The difficulty with this site is that it is greasy and charged at once. Two neighboring helices and a strand offer a few hydrophobic side chains, ringed by several arginines and lysines and a handful of acids. A binder has to bury something nonpolar without stranding any of those charges, and pair with the charges without crowding the greasy part.

The target is a bacterial protein annotated as Plasmid stabilization system, and the binder is an antibody Fv with a heavy chain (HC) and a light chain (LC). Everything below is computed: the structures are models, and whether a swap helped, hurt or did nothing to binding was also judged by calculation, not at the bench.

Target: MVIKYKPKFERELKTIFDFIAKDSLSRAREFRNELIAKIERTAQTPLICRKSINFDDESIRDLIFKSYVIPYAIENGAIYVLGIYKANEWQA
Starting binder: VH: QVQLQQSGAELVKPGASVKISCKASGVSSDDEPDNWVKQRPGKGLEWIGQIYAGNGKINYNGKFKGKATLTADKSSSTAYMQLSSLSSEDSAVYFCARSERILLLIIFAYWGQGTSVTVSS VL: DIQMTQTTSSLSASLGDRVTISCRASQDIGNDLNWYQQKPDGTVKLLIYYAYRLLSGVPSRFSGSGSGTDYSLTISNLEQEDIATYFCQQGLSEPLTFGGGTKLEIK

Predicted starting complex, target first:
């Protein structure tokens, strides 16, 4: 499937990346690269992840990566990556 | 949609200066810089530097410090590059390019049409 | 500075061919690698970012691959409009640097 990253995801990823990079730029890059690889694997079987807890739309799924939740939507043969947040800190 | 329009070709003498312009349309953000890139025949592309029109911050490739001077006019959405003390090595096509970020990678998303500068005696 | 090397400066191929253009970085760039197309009229556009991601609107016959220091751009089923020069570019650190380019011609 085609993967599209929403601006909200990119802003939230930047915040997480910058936080990790204060300690180690290398670890921040690893985090980003591992996350992208996980999203790409998910795009091969997009319905395998659970329904999103924080969205009222069955087409929205949650990908779990480490302590983070990545909501994504499946629409018209594409996956839209909507955001990234820590499981205990997200507010709708 | 972003479009970058550069000033026309320049024929100049050695030792002179030239100033080329890059006018942006369809852009509302000052958060991303305007970049300048040199292309000599057979030499590929060289990044000269970038300018943030919003705060005036400039980063030069050290190779071009003293050769290139970047400025911007925020009110007209126009970036400028002045090349000084011109020599035959400065004969090239010069591009402006507006960068953006995707997955925290800086990309040159939009390119001007290029401005040819020919230095001849 | 990170040096980007495209050892093949010119390449000729026939319509419908599969061609591969190589790019090597002087150090690991972690897939922070972009590919640009420069048409014969001089216009430049981004094709691929992050080593393998096609920009929206780029034909699916273009693909990118590689990791670490070694990267490739592949064009399957070559078309007339693909006559261009192709540049790789690292986005990891300043100064931002480009490969020397690979000029693609149709026989």
């Amino acid at each position: 499937m085609v993967i599209k990253y929403k601006p909200k995801f990119e802003r939230e990823l930047k915040t997480i990346f910058d936080f990790i990079a204060k300690d180690s730029l290398s670890r921040a890059r690893e985090f980003r690269n591992e996350l992208i690889a996980k999203i790409e694997r998910t795009a091969q079987t997009p319905l395998i992840c659970r329904k999103s807890i924080n969205f009222d739309d069955e087409s929205i799924r949650d990908l779990i990566f480490k302590s983070y939740v990545i909501p994504y939507a499946i629409e018209n043969g594409a996956i839209y990556v909507l955001g990234i947040y820590k499981a205990n800190e997200w507010q709708a | 949609q972003v479009q970058l329009q550069q000033s026309g070709a320049e024929l100049v003498k050695p030792g002179a200066s030239v100033k080329i312009s890059c006018k942006a349309s369809g852009v509302s953000s000052d958060d991303e810089p305007d970049n300048w890139v040199k292309q000599r025949p057979g030499k590929g592309l060289e990044w000269i530097g970038q300018i943030y029109a919003g705060n005036g911050k400039i980063n030069y490739n050290g190779k071009f410090k003293g050769k290139a001077t970047l400025t911007a006019d925020k009110s007209s959405s126009t970036a400028y590059m002045q090349l000084s003390s011109l020599s035959s090595e400065d004969s090239a096509v010069y591009f402006c390019a507006r960068s953006e970020r995707i997955l925290l990678l800086i990309i040159f998303a939009y390119w001007g049409q290029g401005t040819s500068v020919t230095v001849s005696s | 500075d990170i040096q980007m090397t495209q050892t093949t400066s010119s390449l000729s191929a026939s319509l419908g061919d599969r061609v591969t253009i190589s790019c090597r970085a002087s150090q690991d760039i972690g897939n922070d690698l972009n590919w640009y197309q420069q048409k014969p009229d001089g216009t430049v556009k981004l094709l691929i970012y992050y080593a393998y991601r096609l920009l929206s609107g780029v034909p699916s016959r273009f693909s990118g691959s590689g990791s670490g220091t070694d990267y490739s751009l592949t064009i399957s089923n070559l078309e007339q409009e693909d006559i261009a020069t192709y540049f790789c570019q690292q986005g990891l650190s300043e100064p931002l640097t480009f490969g020397g380019g690979t000029k693609l011609e149709i026989k």

Numbering runs straight along each chain as shown, so it won't match the usual antibody schemes.

In the starting model, HC Leu103 and Leu104, in the CDR-H3 loop, cover the nonpolar part. Leu103 sits on target Tyr5 and Ile36, and its backbone hydrogen-bonds to target Glu10. Leu104 rests on target Leu13, Lys14 and Phe17. The light chain handles most of the polar work: Asp32 forms a salt bridge with target Arg32, Tyr50 hydrogen-bonds to target Asn33 and touches Ile36, and Tyr52 and Arg53 both reach target Glu40. Arg53 also contacts target Tyr5, and Leu92 lies against target Arg29.

**Step 1: HC Ile102 to Arg**

What the HC Ile102 to Arg swap was predicted to do to binding, relative to the working design, was essentially nothing, so the working design stayed as it was. Ile102 is in CDR-H3 and only grazed target Glu10. Arg102 did the same. An arginine near a glutamate sounds promising, but no salt bridge appeared in the model, which probably explains the flat result.

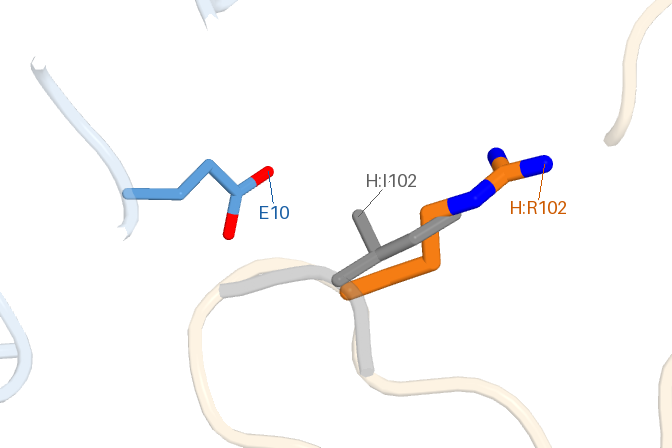
HC Ile102 to Arg, with the old side chain in gray, the new one in orange and target Glu10 in blue. The close-ups each come from a single predicted structure, whose polar contacts are dashed; the text goes by what most predictions agree on, which may be fewer bonds.

**Step 2: HC Leu104 to Lys**

The HC Leu104 to Lys variant was predicted to be less able to bind the target, and it was not kept. Leu104 had been lying on target Leu13, Lys14 and Phe17. The model gave no reliable placement for Lys104, so none of those contacts can be assumed to survive. The likely problem is charge: the swap puts a positive group where a nonpolar one had been, right beside the target's own Lys14.

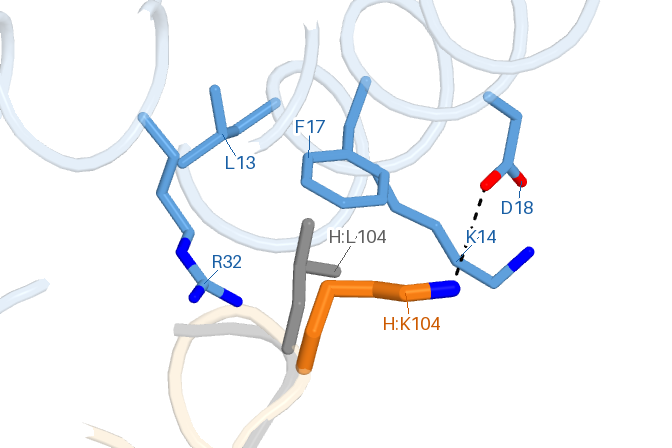
HC Leu104 to Lys, shown with target Leu13, Lys14, Phe17, Asp18 and Arg32.

**Step 3: HC Leu103 to Phe**

Introduced into the working design, HC Leu103 to Phe was predicted to impair binding, so Leu103 stayed. That leucine touched target Tyr5 and Ile36 while its backbone hydrogen-bonded to Glu10. Phe103 could not be positioned with any certainty. Phenylalanine is just as greasy as leucine, so size is the better suspect: the ring may simply be too big for the space.

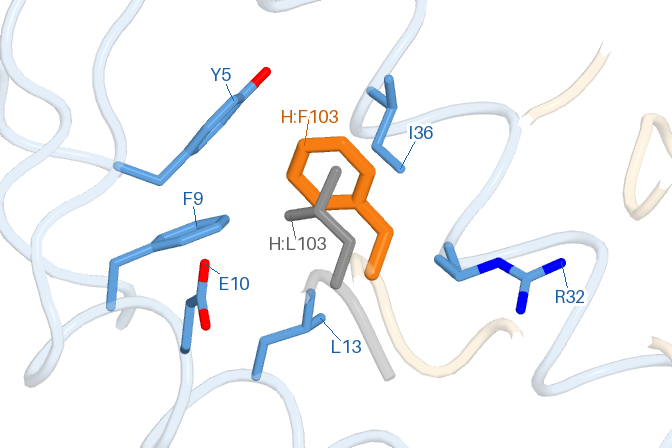
HC Leu103 to Phe, shown with target Tyr5, Phe9, Glu10, Leu13, Arg32 and Ile36.

**Step 4: HC Leu104 to Asp with LC Arg53 to Ile**

Judged against the working design, this double variant's predicted hold on the target was looser, and neither swap was carried forward. Leu104 had its nonpolar contacts with target Leu13 and Phe17, plus Lys14. LC Arg53, in CDR-L2, had contacts with target Tyr5 and a salt bridge to Glu40. Neither replacement settled into a trustworthy position. Asp104 would put a charge against greasy side chains, and Ile53 cannot pair with Glu40, so either could be at fault; the pair doesn't say which.

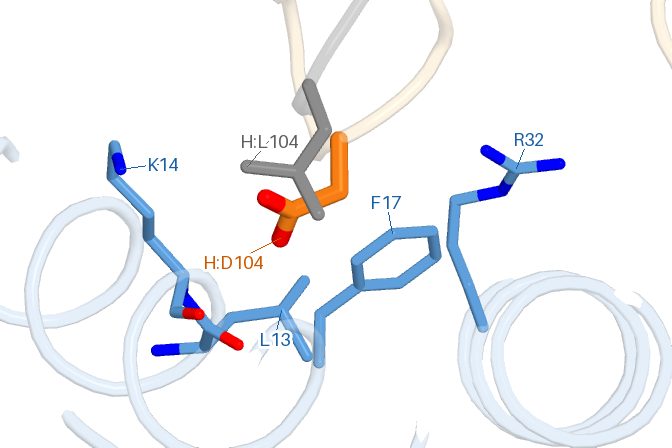
HC Leu104 to Asp, shown with target Leu13, Lys14, Phe17 and Arg32.

**Step 5: HC Leu105 to Thr**

With HC Leu105 to Thr as the only change, the binder's predicted affinity rose, and Thr105 became part of the working design. Neither Leu105 nor Thr105 held a steady contact with the target. The differences showed up next door: the Leu103 backbone added a hydrogen bond to target Arg32, and HC Leu104 and LC Tyr50 both came to rest on Arg32 as well. The effect looks indirect, perhaps because a smaller, more polar residue lets the loop settle better.

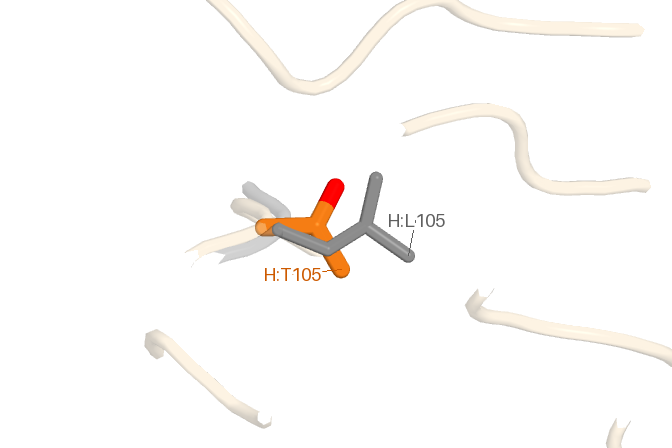
HC Leu105 to Thr, with no target residue close enough to be drawn.

**Step 6: HC Leu103 to Ile with LC Tyr50 to Arg**

What this pair was predicted to do to binding, relative to the working design, was reduce it by a large margin. Both swaps were dropped. Leu103 had contacts with target Tyr5, Ile36, Glu10 and Arg32; LC Tyr50 touched Arg32 and Ile36 and hydrogen-bonded to Asn33. The model was unsure of both new side chains. Arg50 would bring a positive charge up to target Arg32, a plausible source of trouble, though the leucine-to-isoleucine change can't be cleared.

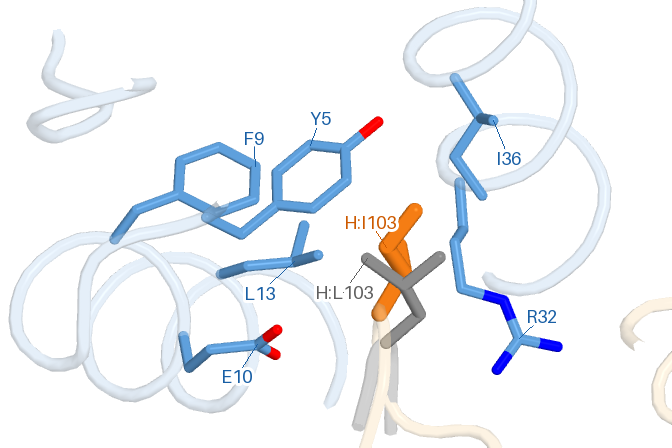
HC Leu103 to Ile, shown with target Tyr5, Phe9, Glu10, Leu13, Arg32 and Ile36.

**Step 7: LC Leu92 to Phe**

The LC Leu92 to Phe variant was predicted to be just as able to bind the target as the working design, which therefore kept Leu92. This CDR-L3 residue had rested on target Arg29. Phe92 still did, and it also reached target Leu25 and made a backbone hydrogen bond to Arg29. Meanwhile LC Asp28 lost its own backbone hydrogen bond to Arg29. Gain and loss probably about cancelled.

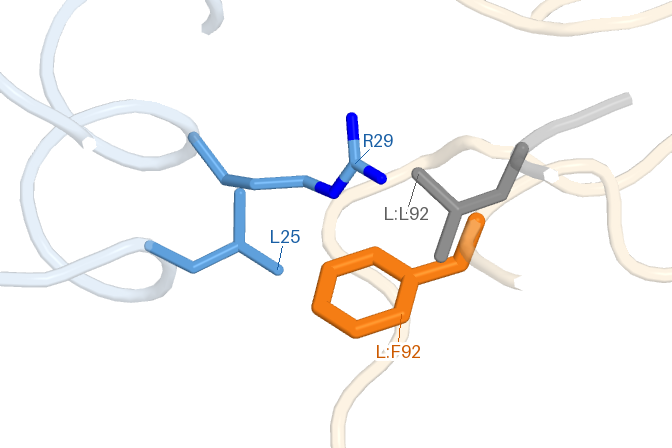
LC Leu92 to Phe, shown with target Leu25 and Arg29.

**Step 8: LC Gly30 to Ser, LC Tyr52 to Arg and LC Leu92 to Phe**

Introduced together, these three swaps were predicted to improve binding, and all three joined the working design. Ser30, in CDR-L1, kept the backbone hydrogen bond to target Arg32 that Gly30 had made, and added contacts with Arg29 and Asn33. Arg52 replaced a tyrosine's hydrogen bond to target Glu40 with a salt bridge. Phe92 held Arg29 by packing and a backbone hydrogen bond.

The neighbors shifted too. LC Asp32 now paired with Arg29 as well as Arg32, while LC Arg53 gave up Glu40 and hydrogen-bonded to the backbone of target Ile3. The opposite charges of Arg52 and Glu40 are a reasonable part of the explanation, but the trio was never split. Phe92 had been neutral by itself in step 7.

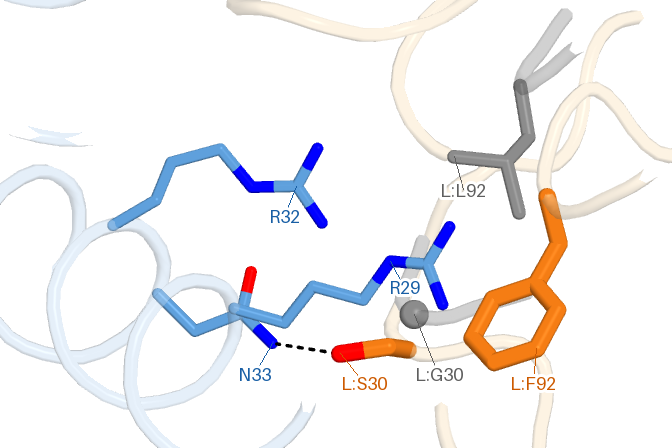
LC Gly30 to Ser and LC Leu92 to Phe, shown with target Arg29, Arg32 and Asn33.

**Step 9: HC Ile102 to Thr, HC Leu103 to Phe and LC Asp32 to Phe**

Judged against the working design, the triple variant's predicted hold on the target was far looser, and nothing was kept. Ile102 had little to lose, but Leu103 held target Tyr5, Glu10 and Arg32, and LC Asp32 had salt bridges to both Arg29 and Arg32. None of the three new residues could be placed with confidence. Phe32 has no charge to offer two arginines, which likely hurt; Phe103 had already looked unfavorable alone.

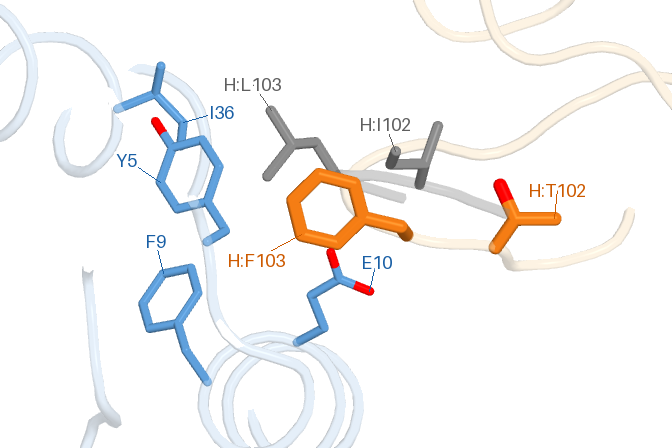
HC Leu103 to Phe and HC Ile102 to Thr, shown with target Tyr5, Phe9, Glu10 and Ile36.

**Step 10: HC Leu104 to Phe**

With HC Leu104 changed to Phe, the binder's predicted affinity fell sharply, and Leu104 stayed. Oddly, Phe104 itself kept every contact Leu104 had: target Leu13, Lys14, Phe17 and Arg32. The damage was beside it, where HC Leu103 lost its packing on Tyr5 and its backbone hydrogen bond to Glu10. The larger ring may have pushed its neighbor out of place.

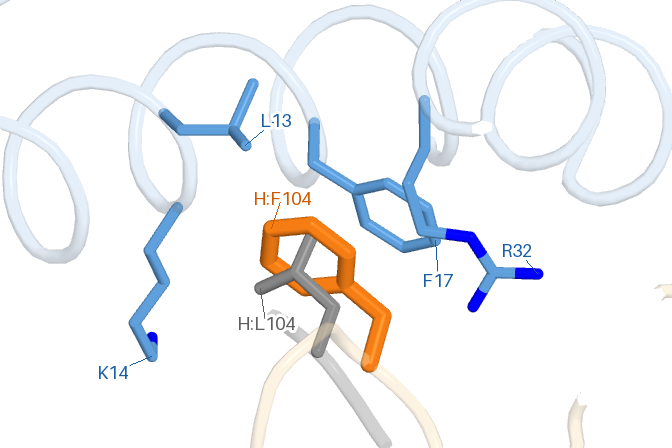
HC Leu104 to Phe, shown with target Leu13, Lys14, Phe17 and Arg32.

**Step 11: HC Leu104 to Ala**

What HC Leu104 to Ala was predicted to do to binding, relative to the working design, was improve it, so Ala104 was carried forward. On its own account it touches less: it kept target Phe17, let go of Leu13 and Lys14, and swapped packing on Arg32 for a backbone hydrogen bond to it. But HC Arg101 now lay along target Lys14 and formed a salt bridge with Asp18. The smaller side chain probably made room for that.

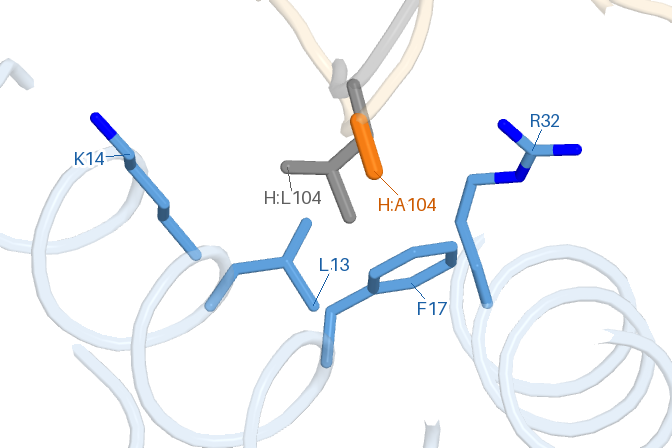
HC Leu104 to Ala, shown with target Leu13, Lys14, Phe17 and Arg32.

**Step 12: HC Thr105 to Glu**

The HC Thr105 to Glu variant was predicted to be much less able to bind the target, and Thr105 stayed. Thr105 had only brushed target Arg32, whereas Glu105 packed against it and formed a salt bridge. Other contacts appeared as well: HC Asp31 with Lys14, Leu103 with Phe9, and Ala104 with Leu13. Against that, the Ala104 backbone lost its hydrogen bond to Arg32, and LC Ser30 lost Arg29 and its backbone bond to Arg32. Glu105 may be competing for an arginine that was already well used, but the contacts don't fully account for so large a drop.

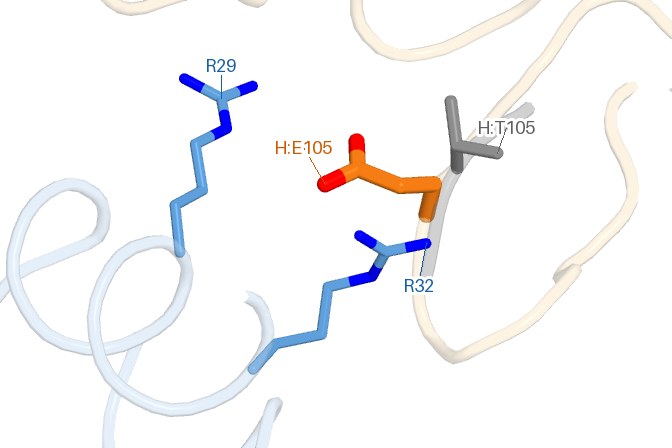
HC Thr105 to Glu, shown with target Arg29 and Arg32.

**Step 13: HC Leu103 to Arg, LC Tyr50 to Lys and LC Arg52 to Lys**

Introduced together, these three swaps were predicted to impair binding badly, and the working design was left alone. They replaced Leu103, with its contacts to target Tyr5, Ile36, Glu10 and Arg32; Tyr50, which held Arg32, Ile36 and Asn33; and Arg52, paired with Glu40. No new side chain had a dependable position. Two added positive charges close to target Arg32 are a likely cause. Lys52 at least keeps its charge, but its share can't be separated.

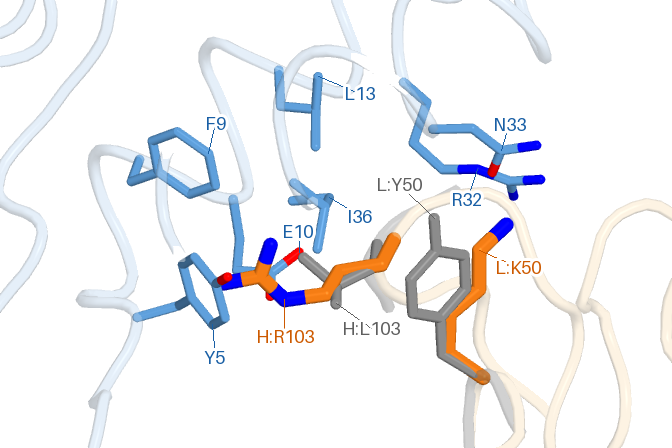
HC Leu103 to Arg and LC Tyr50 to Lys, laid onto the earlier design's pose, with target Tyr5, Phe9, Glu10, Leu13, Arg32, Asn33 and Ile36.

**Step 14: LC Tyr50 to Trp with LC Phe92 to Ile**

Judged against the working design, this pair's predicted hold on the target was far looser, and both swaps were dropped. Tyr50 had been resting on target Arg32 and Ile36 with a hydrogen bond to Asn33, and Phe92 had been holding Arg29. Neither Trp50 nor Ile92 was placed convincingly. Trp50 keeps an aromatic ring but is bulkier, so size may be the issue there; how much Ile92 contributed is unknown.

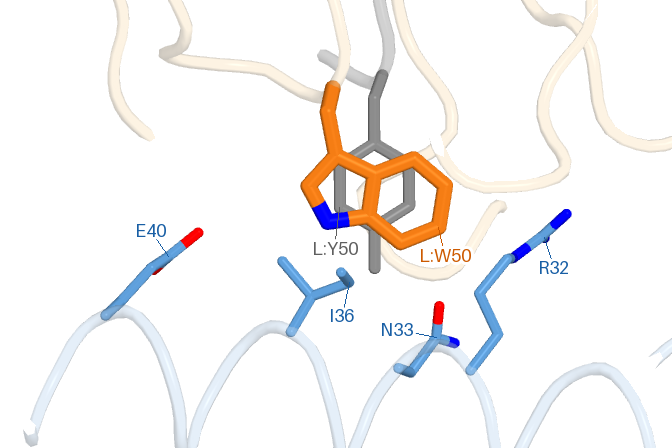
LC Tyr50 to Trp, shown with target Arg32, Asn33, Ile36 and Glu40.

**Step 15: HC Leu103 to Lys with HC Thr105 to Asn**

With these two swaps in CDR-H3, the binder's predicted affinity fell heavily, and neither was kept. Leu103 was still the residue touching target Tyr5 and Ile36, with backbone hydrogen bonds to Glu10 and Arg32, while Thr105 barely met Arg32. Both replacements were left without a clear position. A charged Lys103 is poorly suited to a nonpolar contact, so it is the likelier culprit, though Asn105 was never tried alone.

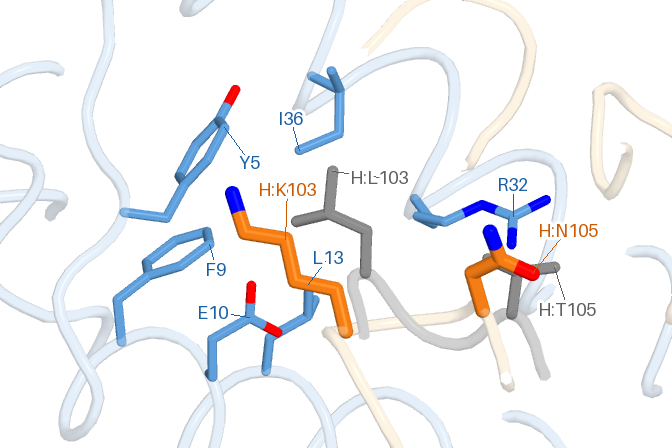
HC Leu103 to Lys and HC Thr105 to Asn, laid onto the earlier design's pose, with target Tyr5, Phe9, Glu10, Leu13, Arg32 and Ile36.

**Step 16: HC Ile102 to Arg with LC Leu96 to Tyr**

What this pair was predicted to do to binding, relative to the working design, was improve it, and both swaps were carried forward. The contacts don't show why. Arg102 only skimmed target Glu10, as Ile102 had, and neither Leu96 nor Tyr96, in CDR-L3, held a steady target contact. The Ala104 backbone even lost its hydrogen bond to Arg32. Arg102 had been neutral alone in step 1, in an earlier background, so the gain may come from Tyr96 or from the combination.

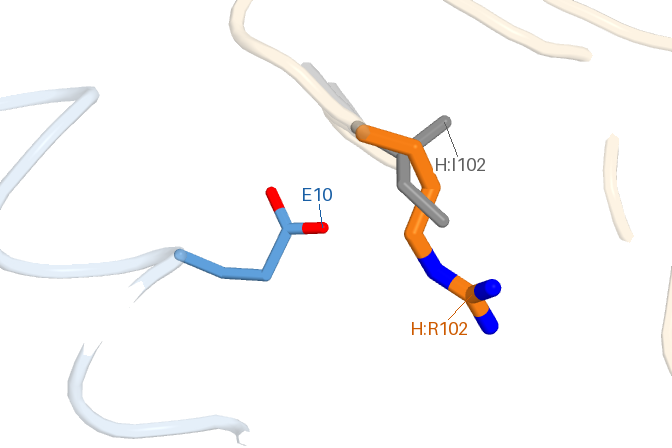
HC Ile102 to Arg, shown with target Glu10.

**Step 17: HC Ala53 to Val**

The HC Ala53 to Val variant was predicted to be just as able to bind the target as the working design, so Ala53 stayed. This CDR-H2 position had no steady target contact before or after. A slightly larger nonpolar side chain that meets nothing would be expected to change little.

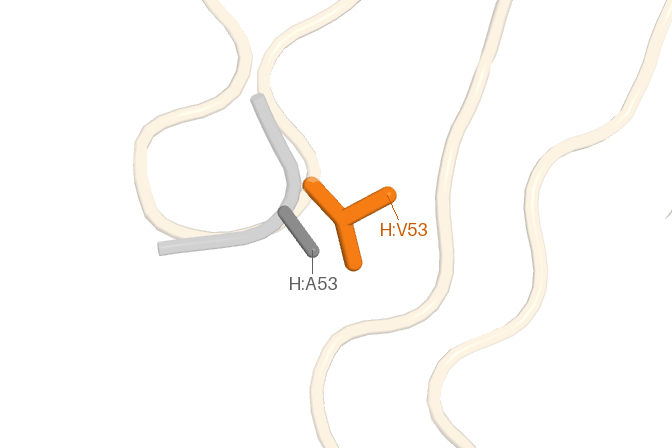
HC Ala53 to Val, with no target residue close enough to be drawn.

**Where it ended up**

The best design overall was the one from step 16, predicted to bind far better than the start. It carries HC Ile102 to Arg, Leu104 to Ala and Leu105 to Thr, and LC Gly30 to Ser, Tyr52 to Arg, Leu92 to Phe and Leu96 to Tyr.

Final binder: VH: QVQLQQSGAELVKPGASVKISCKASGVSSDDEPDNWVKQRPGKGLEWIGQIYAGNGKINYNGKFKGKATLTADKSSSTAYMQLSSLSSEDSAVYFCARSERRLATIIFAYWGQGTSVTVSS VL: DIQMTQTTSSLSASLGDRVTISCRASQDISNDLNWYQQKPDGTVKLLIYYARRLLSGVPSRFSGSGSGTDYSLTISNLEQEDIATYFCQQGFSEPYTFGGGTKLEIK

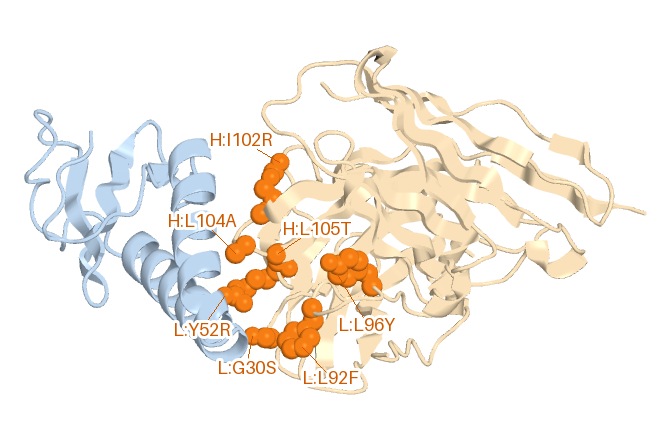
The whole final complex, with the target in pale blue, the binder in pale orange and the side chains that differ from the start as orange spheres.

**What this target wants from a binder**

In CDR-H3, the predictions favor leucine at HC 103, against target Tyr5 and Ile36. Phe was unfavorable there by itself; Ile, Arg and Lys failed only in company, so the case against them is softer. HC 104 wants something small and nonpolar: Ala beat Leu, while Lys and Phe each lost on their own. That leaves room for HC Arg101 to pair with target Asp18, although it also sits near the like-charged Lys14. At HC 105, Thr was favored over Leu, and Glu was strongly disfavored despite its salt bridge.

On the light chain, keep Asp32 for target Arg29 and Arg32, and Tyr50 for Arg32, Ile36 and Asn33. Every replacement tried at those two positions did badly, but always alongside other swaps. Arg52 suits target Glu40, and Ser30 and Phe92 suit the Arg29 side, with the caveat that Phe92 was neutral alone and the three were adopted together. Arg53 is worth keeping for Ile3 and Tyr5, though it too was only tested in a pair.

The things to avoid are extra positive charge near target Arg32, charged side chains on the nonpolar patch, and bulk at HC 103 and 104. And don't judge a swap by its own new contacts: steps 10, 11 and 12 all turned out differently from what the swapped residue alone would suggest.